Researcher: A phenylalanine on a helix sits amid the site we are discussing, on a peptidyl-prolyl cis-trans isomerase from Peronosporaceae.

The target sequence is: MKRSLGNDNPIVFFDVSIGDKAAGRLLIELRADIVPKTAENFRRLCTGETKELRTGRRRHYARCPFHRVVKDQFCQSGDYAVRSRAHRPSLTRSSFIDENFILRHTGAGVLSMANAGPDSNTCQFYLHFAPQPSFDNKHVVFGFLVDAESFAVLDEMNAVATARGDPTQPVKIVRAGQVFPN

The starting design, a 74-residue minibinder, is: MKLKMDPEVERIFEQHRPRFEPLLREAFGDLEDVTVDAERVRDIVVIVASKGDRSKSLVFNYDEKTGELTLIFA

Folding the sequences together gives this model.
Amino acid sequence: MKRSLGNDNPIVFFDVSIGDKAAGRLLIELRADIVPKTAENFRRLCTGETKELRTGRRRHYARCPFHRVVKDQFCQSGDYAVRSRAHRPSLTRSSFIDENFILRHTGAGVLSMANAGPDSNTCQFYLHFAPQPSFDNKHVVFGFLVDAESFAVLDEMNAVATARGDPTQPVKIVRAGQVFPN
Amino acid sequence: MKLKMDPEVERIFEQHRPRFEPLLREAFGDLEDVTVDAERVRDIVVIVASKGDRSKSLVFNYDEKTGELTLIFA
């Protein structure tokens, strides 16, 4: 797999299961060229390279469910934020500011941060099935899916989505990591 | 430039070539050794162009009724 040209943006992945079956890999470019702080936060959670100082527990997206999967709109995961008070001992450990709103929610395959209002980013994120212009200027866009397998997996996730957001089968990140840089 | 895609996707690519080529030239300069893989997944057209170990992904929404492409990411 090759990197995007004109930058050294990280490429990360999720291996996704739907029910008891492997659905495939989501391959994600993180726009560190536009939102370096937001991208780095997400990258570290994909690799699990940091640990909570007090517990030694890895801060990692692996085994996180997509707890909301809303038909033809978006899915949401990264529920590490509720448990993440322990992954940093400082006062900034659970949230950070909205870095900018340069990137827009233009269509399927866009990733943006979930939050509880202005400047409250932690670990949870959206992966969109469709354009979400109502999220523009409210949720920081930081990445997007970059290959056809990713969009095939995304389509399978939408196939188990519901209007209320409770998927008909569990959707989970089985593994997460980094493809680029090596 | 070498195209690696199904005929249906190739038709979409060729119909919209004036939109793609400037983006690819911005990324690669000349297109002589560029390979373009493209695939359609429902309403999404994913174009991955590569030259050596470098690549560029372009992702569009495709409206089959109108034939229009709308840029999602480049």
């Amino acid at each position: 797999m090759k990197r995007s040209l004109g930058n050294d943006n990280p490429i990360v992945f999720f291996d996704v299961s739907i029910g008891d079956k492997a659905a495939g890999r989501l391959l994600i470019e993180l726009r560190a060229d536009i939102v370096p702080k937001t991208a780095e936060n997400f990258r570290r959670l994909c690799t699990g390279e940091t640990k909570e100082l007090r517990t030694g527990r890895r801060r990692h997206y692996a085994r996180c469910p997509f707890h909301r999967v809303v038909k033809d709109q978006f899915c949401q995961s990264g529920d590490y934020a509720v448990r993440s008070r322990a992954h940093r001992p400082s006062l900034t450990r659970s949230s950070f500011i909205d870095e900018n709103f340069i990137l827009r929610h233009t269509g399927a395959g866009v990733l943006s941060m979930a939050n509880a209002g202005p400047d409250s980013n932690t670990c949870q994120f959206y992966l969109h099935f469709a354009p979400q212009p109502s999220f523009d200027n409210k949720h920081v866009v930081f990445g997007f899916l970059v290959d056809a397998e990713s969009f095939a997996v995304l389509d399978e996730m939408n196939a188990v989505a519901t209007a209320r957001g409770d998927p008909t089968q569990p959707v989970k990140i089985v593994r997460a990591g980094q493809v680029f840089p090596n | 430039m070498k195209l690696k895609m199904d005929p249906e996707v190739e038709r979409i690519f060729e119909q919209h070539r004036p939109r793609f080529e400037p983006l690819l030239r911005e990324a690669f300069g000349d297109l002589e050794d560029v390979t373009v893989d493209a695939e359609r997944v429902r309403d999404i057209v994913v174009i991955v162009a590569s030259k050596g170990d470098r690549s560029k992904s372009l992702v569009f929404n495709y409206d089959e009724k109108t034939g229009e492409l709308t840029l999602i990411f480049a």

How do they meet?

Modeller: Every structure and outcome here is computed, and none has been tested in the laboratory. The binder's strands lie across that phenylalanine, target Phe151, and the nearby loops, while its fourth strand also pairs with the target's N-terminal segment. Each variant is compared with the reference, the best design so far, which at first is the starting design.

Researcher: What does F73S do?

Modeller: Binder Phe73, on the fifth strand, rests against target Phe144. With serine there, computed binding goes down sharply. The model cannot place the binder reliably, perhaps because a small polar side chain is a poor substitute for one aromatic ring meeting another.

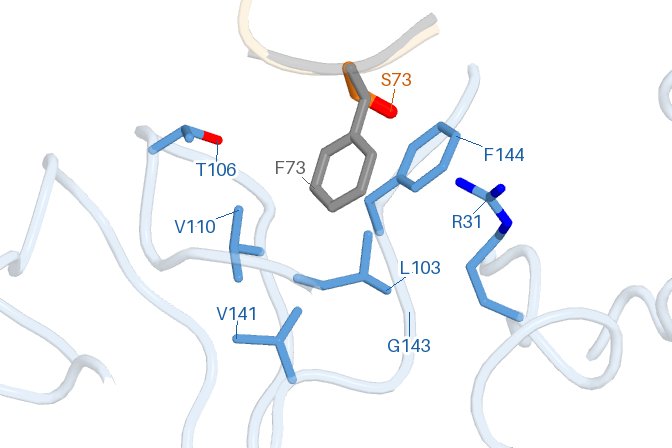
F73S is overlaid on the reference pose, with the old side chain gray, the new one orange, and target residues including Arg31, Val110 and Phe144 blue. Throughout, dashed lines are the polar contacts of just the one model drawn; the discussion ignores those that don't recur across predictions.

Researcher: And V46M?

Modeller: Binder Val46, on the third strand, touches target Asp147 and Phe151. This variant scores far below the reference. No dependable arrangement emerges. Methionine is still hydrophobic, so its greater length and flexibility may be the trouble.

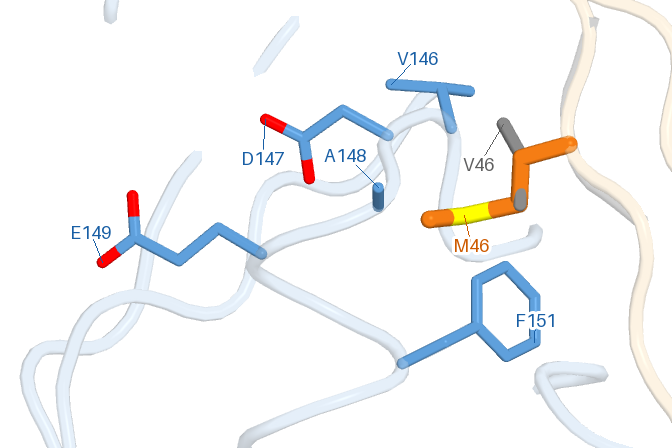
V46M is overlaid on the reference pose beside target Val146, Asp147 and Phe151.

Researcher: What about E39I, on the second strand?

Modeller: Binder Glu39 lies against target Ala148. The mutation is predicted to be very harmful. The binder's placement becomes uncertain. A bulky branched side chain may fit badly here, though the contacts do not establish that.

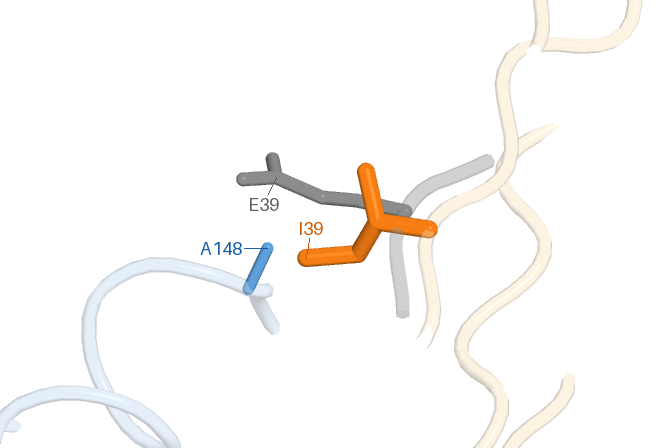
E39I is shown with target Ala148.

Researcher: How does S57E fare?

Modeller: Binder Ser57, on the fourth strand, touches target Val146 and hydrogen-bonds to its backbone. By the model, the variant is much less likely to bind. It has no trustworthy pose. Glutamate is longer, charged and unable to donate a hydrogen bond as serine does, any of which could matter so near the target's backbone.

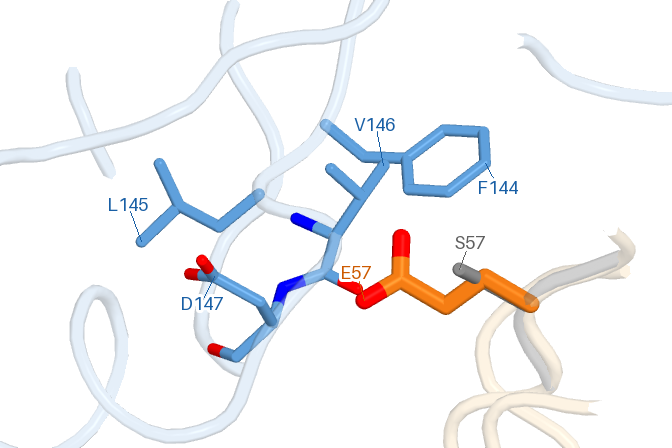
S57E is set on the reference pose near target Leu145, Val146 and Asp147.

Researcher: What happens with V59I?

Modeller: Binder Val59, further along that strand, contacts target Phe151. Computed binding drops steeply, and the complex is no longer well defined. Isoleucine adds only one carbon, which suggests there is little spare room beside the ring.

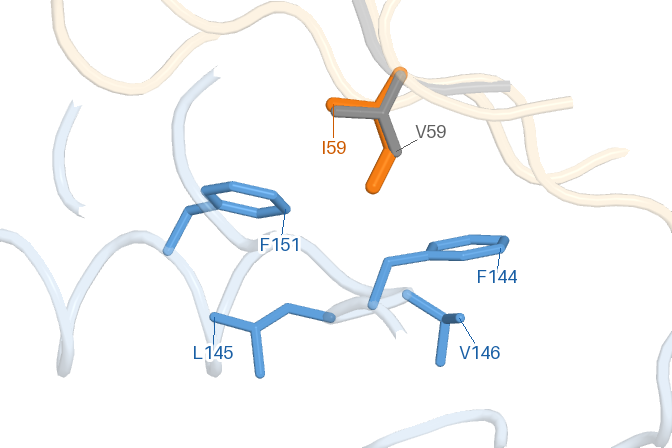
V59I is placed on the reference pose with target Phe144, Val146 and Phe151.

Researcher: And the pair V48Y+D53H?

Modeller: Binder Val48, on the third strand, only grazes target Val146, and binder Asp53, in a loop, brushes target Lys2 and Arg3. Together the mutations score far below the reference. The docking is unresolved. Tyrosine might crowd the interface, but its effect cannot be separated from the histidine's.

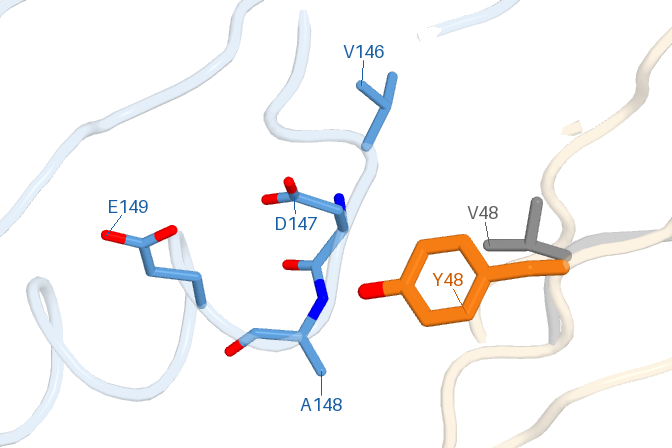
V48Y is overlaid on the reference pose alongside target Val146 through Glu149.

Researcher: What does S57D give?

Modeller: It again replaces the binder serine that hydrogen-bonds to the backbone of target Val146. It is predicted to be very harmful, and leaves no reliable pose. Since aspartate is shorter than glutamate, length alone seems an unlikely explanation. Both remove the hydroxyl and bring a negative charge near target Asp147.

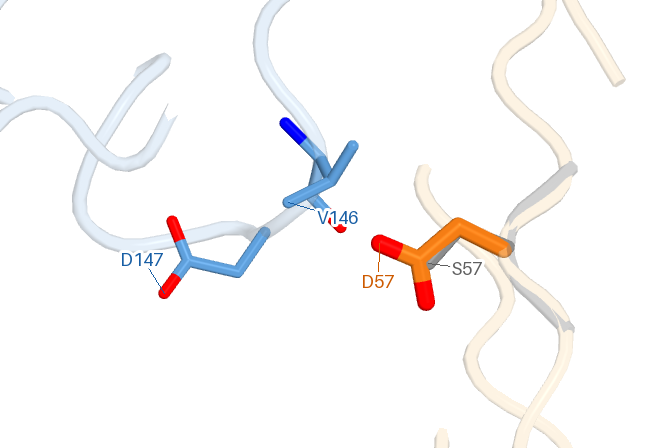
S57D is set on the reference pose by target Val146 and Asp147.

Researcher: How about V41I?

Modeller: Binder Val41, on the second strand, sits against target Ala148 and Phe151. The model makes this variant far less likely to bind. It finds no convincing placement. As at binder position 59, an extra carbon may be too much next to target Phe151.

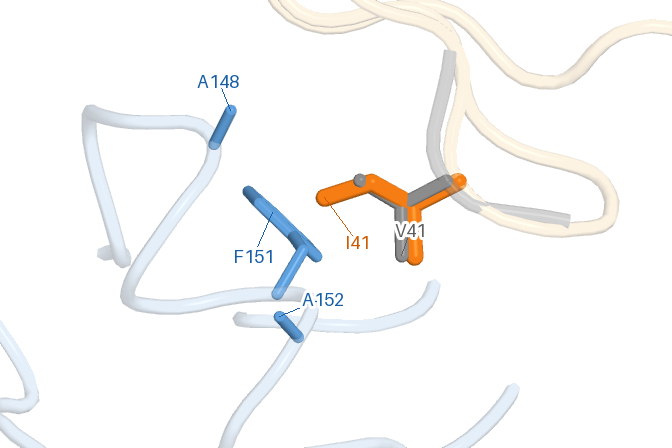
V41I is placed on the reference pose near target Ala148, Phe151 and Ala152.

Researcher: What comes of V46R+F73R?

Modeller: In the reference, binder Val46 meets target Asp147 and Phe151, and binder Phe73 meets target Phe144. Computed binding goes down. The binder adopts a different pose, with its Arg46 against target Phe144, and its Arg73 touching target Ala108 and forming a salt bridge with target Asp155. That new pairing apparently does not repay the loss of the original hydrophobic contacts.

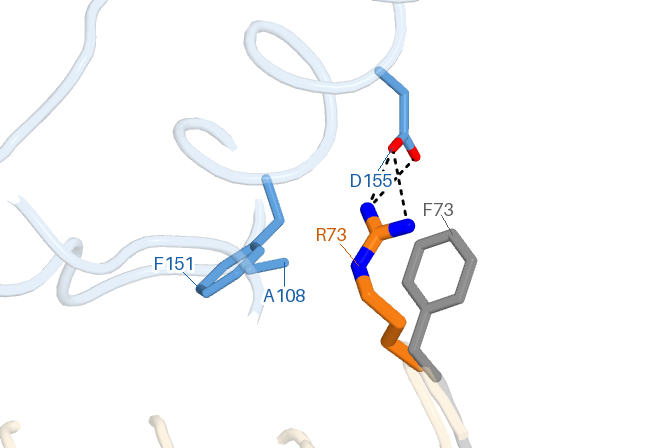
F73R is shown with target Ala108, Phe151 and Asp155, the old binder overlaid on the new pose.

Researcher: And I44P+G52K?

Modeller: Binder Ile44, on the third strand, contacts target Ala108 and Phe151, while binder Gly52, in a loop, just reaches target Lys2. The variant scores far below the reference, with no settled position on the target. Proline could disrupt the strand, or losing glycine could strain the loop. This pair cannot tell us which.

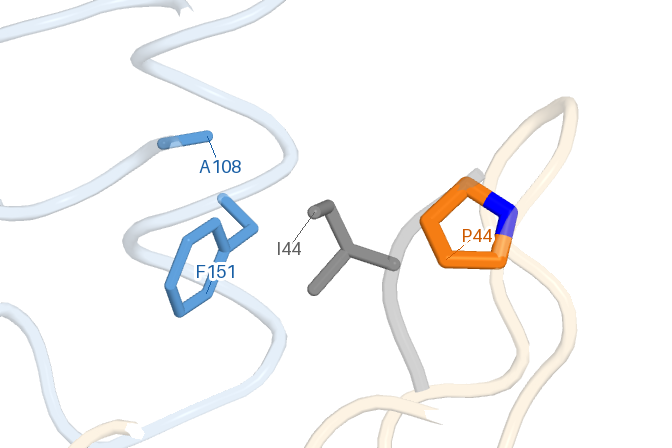
I44P is overlaid on the reference pose with target Ala108 and Phe151.

Researcher: What does S55T do?

Modeller: Binder Ser55, on the fourth strand, touches target Lys2, makes backbone-to-backbone hydrogen bonds with target Arg3 and Leu5, and also hydrogen-bonds to the backbone of that arginine through its side chain. Computed binding goes up greatly, and this variant becomes the reference. Thr55 keeps the same contacts, so they do not explain the gain. Threonine retains the hydroxyl and favors strand conformations, so it may steady the binder's sheet.

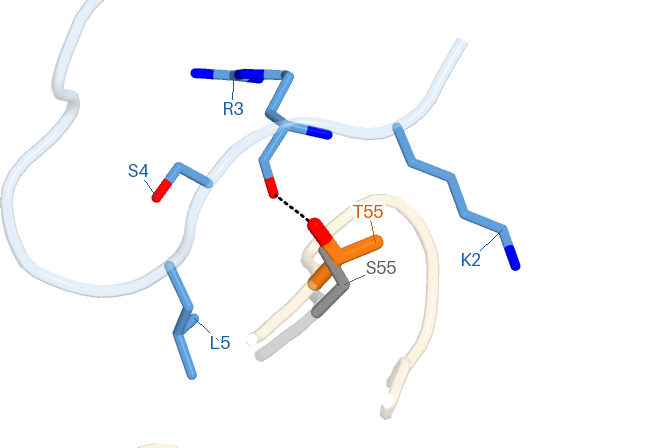
S55T is shown beside target Lys2, Arg3, Ser4 and Leu5.

Researcher: With Thr55 carried forward, what about I72H+F73E?

Modeller: Binder Ile72, on the fifth strand, touches target Gly107, and its backbone hydrogen-bonds to target Thr106. Binder Phe73 now contacts target Arg31, Phe144 and Val146. The pair is predicted to be very harmful. The model loses track of where the binder belongs, plausibly because two adjacent hydrophobic side chains have become polar.

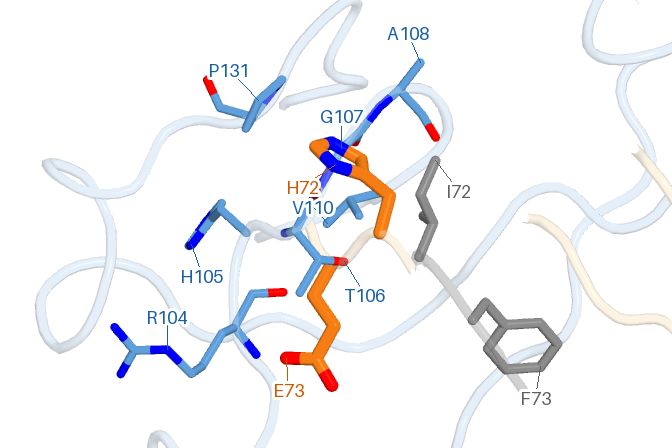
I72H+F73E is set on the reference pose near target Thr106, Gly107, Ala108 and Val110.

Researcher: How does R54P fare?

Modeller: Binder Arg54, on the fourth strand, touches target Leu5, hydrogen-bonds to the backbone of target Ser4 and forms a salt bridge with target Asp8, while lying near the like charge of target Arg3. With proline, the design is much less likely to bind, by the model. No clear pose remains. Besides removing the arginine, proline lacks a backbone NH and may distort the strand next to binder Thr55.

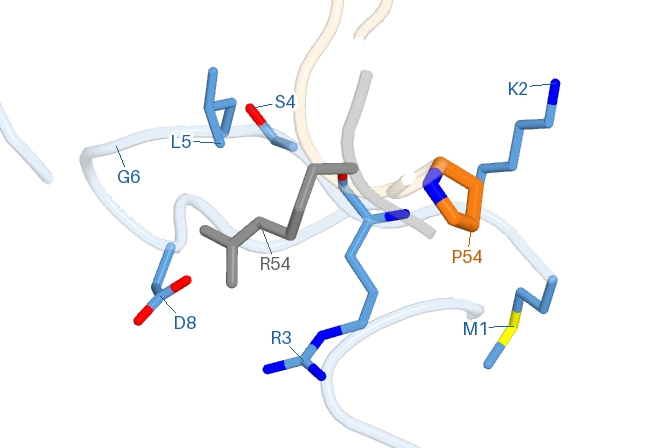
R54P is placed on the reference pose by target Arg3, Ser4, Leu5 and Asp8.

Researcher: And I72H alone?

Modeller: This replaces the binder isoleucine at target Thr106 and Gly107, leaving binder Phe73 in place. It scores far below the reference. Yet His72 hydrogen-bonds to target Thr106 and the backbone of Ala108, and touches target Thr106, Gly107 and Val110, while binder Phe73 gains target Leu145. Elsewhere, binder Ser50 loses its contact and hydrogen bond with target Lys2, and binder Asp53 its backbone bond with target Arg3. Those losses, or the cost of burying a polar ring, may outweigh the local gains.

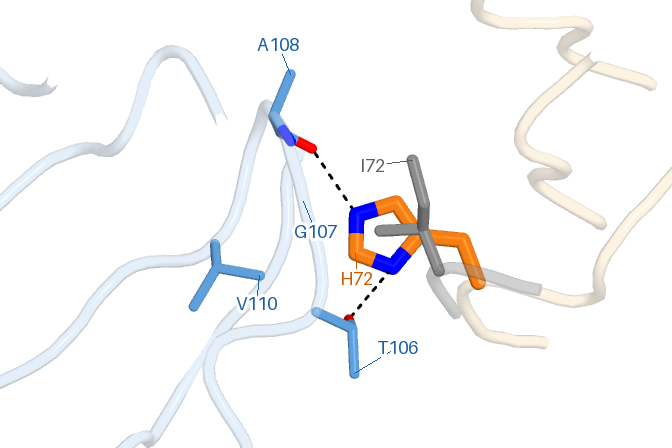
I72H is shown with target Thr106, Gly107, Ala108 and Val110.

Researcher: What happens with R42W?

Modeller: Binder Arg42, in a loop, lies against target Asp155 and forms a salt bridge with it. Computed binding falls a long way, and the placement is unreliable. Tryptophan removes the charge pairing and adds a rigid ring, and either could be responsible.

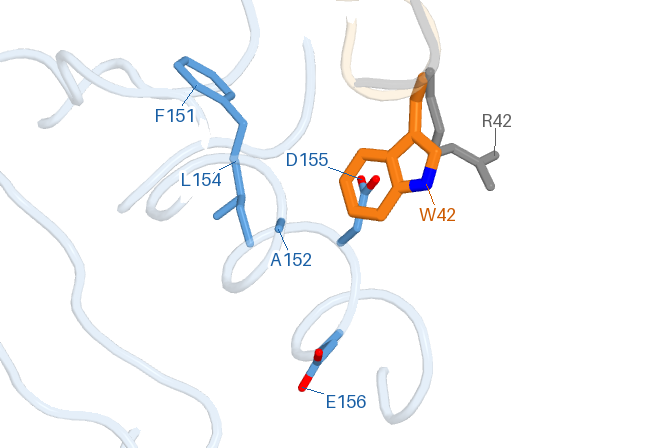
R42W is overlaid on the reference pose near target Phe151, Ala152 and Asp155.

Researcher: What about E39A+I44V?

Modeller: Binder Glu39 contacts target Ala148, and binder Ile44 contacts target Ala108 and Phe151. The pair is predicted to be helpful, and joins S55T in the new reference. Ala39 only skims target Ala148, while Val44 keeps target Phe151 and lets go of Ala108. Binder Ser50 loses its contact with target Lys2, and binder Arg54 loses both its salt bridge to target Asp8 and its closeness to target Arg3. Smaller side chains may let the sheet settle against the helix, but neither mutation can be credited alone. The result also suggests that E39I suffers from gaining isoleucine more than from losing glutamate.

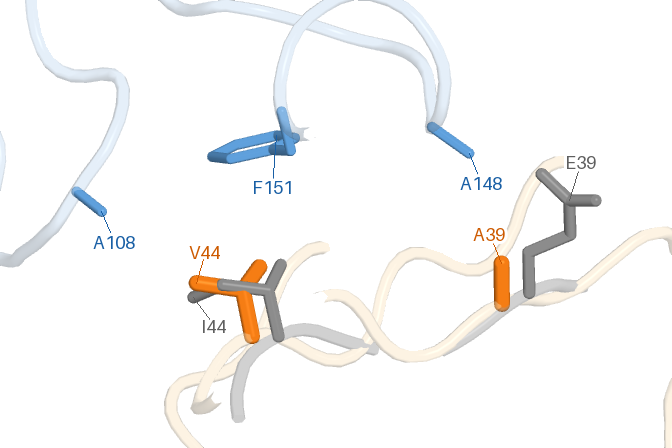
E39A+I44V is shown with target Ala108, Ala148 and Phe151.

Researcher: On that reference, what does R42L give?

Modeller: Binder Arg42 still has its salt bridge to target Asp155. The leucine variant scores far lower. Leu42 continues to touch the aspartate but cannot pair with its charge. Taken with R42W, this points to the positive charge as the likely requirement.

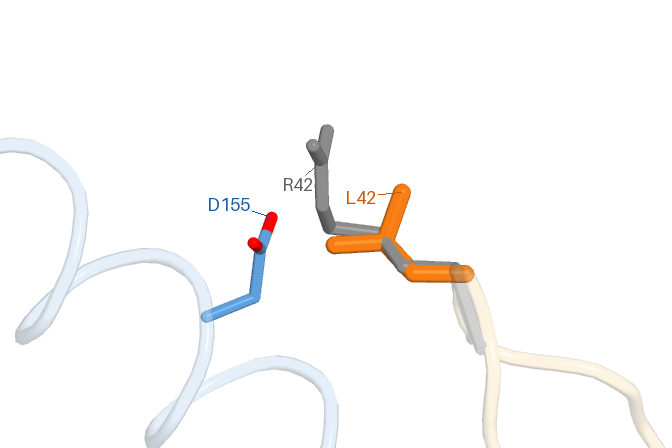
R42L is shown beside target Asp155.

Researcher: And R54L?

Modeller: In this reference, binder Arg54 has no consistent contact with the target. The mutation is predicted to be harmless, with computed binding about level, and it is not carried forward. Leu54 touches target Arg3 and Leu5, and binder Asp53 also gains contact with target Arg3. Arginine thus seems dispensable here, which fits a backbone explanation for R54P, although the two variants start from different references.

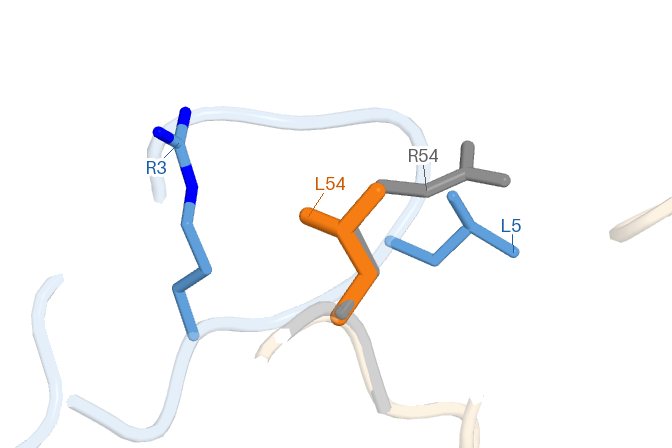
R54L is shown with target Arg3 and Leu5.

Researcher: Which design is best overall?

Modeller: The one carrying E39A+I44V+S55T, which scores far above the start and has a confidently predicted interface.

Its sequence is: MKLKMDPEVERIFEQHRPRFEPLLREAFGDLEDVTVDAARVRDVVVIVASKGDRTKSLVFNYDEKTGELTLIFA

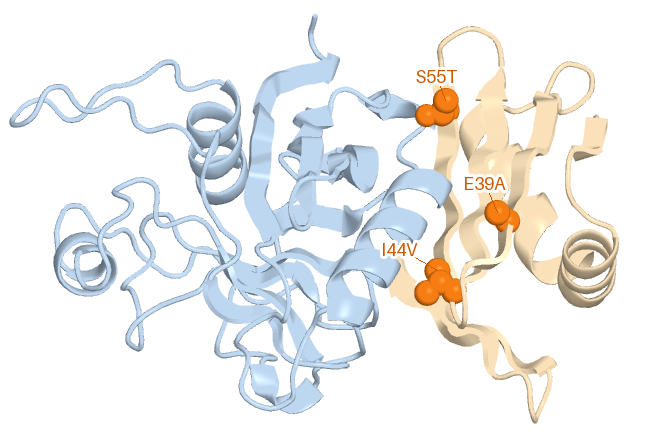
The whole final complex has the target in pale blue and the binder in pale orange, with the side chains changed by E39A+I44V+S55T as orange spheres.

Researcher: So what does this target want from a binder?

Modeller: The predictions favor compact hydrophobic side chains around target Phe151, supplied here by binder Val41, Val44, Val46 and Val59. Around that core, they favor binder Arg42 pairing with target Asp155, and the small hydroxyl of binder Ser57 reaching the backbone of target Val146. On the fifth strand they prefer hydrophobic Ile72 against target Thr106 and Gly107, and aromatic Phe73 against target Arg31 and Phe144. Threonine is strongly preferred to serine at binder position 55, though it is not among the final design's main contacts, and alanine at 39 is supported only together with valine at 44.

The predictions argue against longer side chains at binder positions 41, 46 and 59, isoleucine at 39, acids at 57, uncharged replacements at 42, polar ones at 72 and 73, and probably proline in the contacting strands.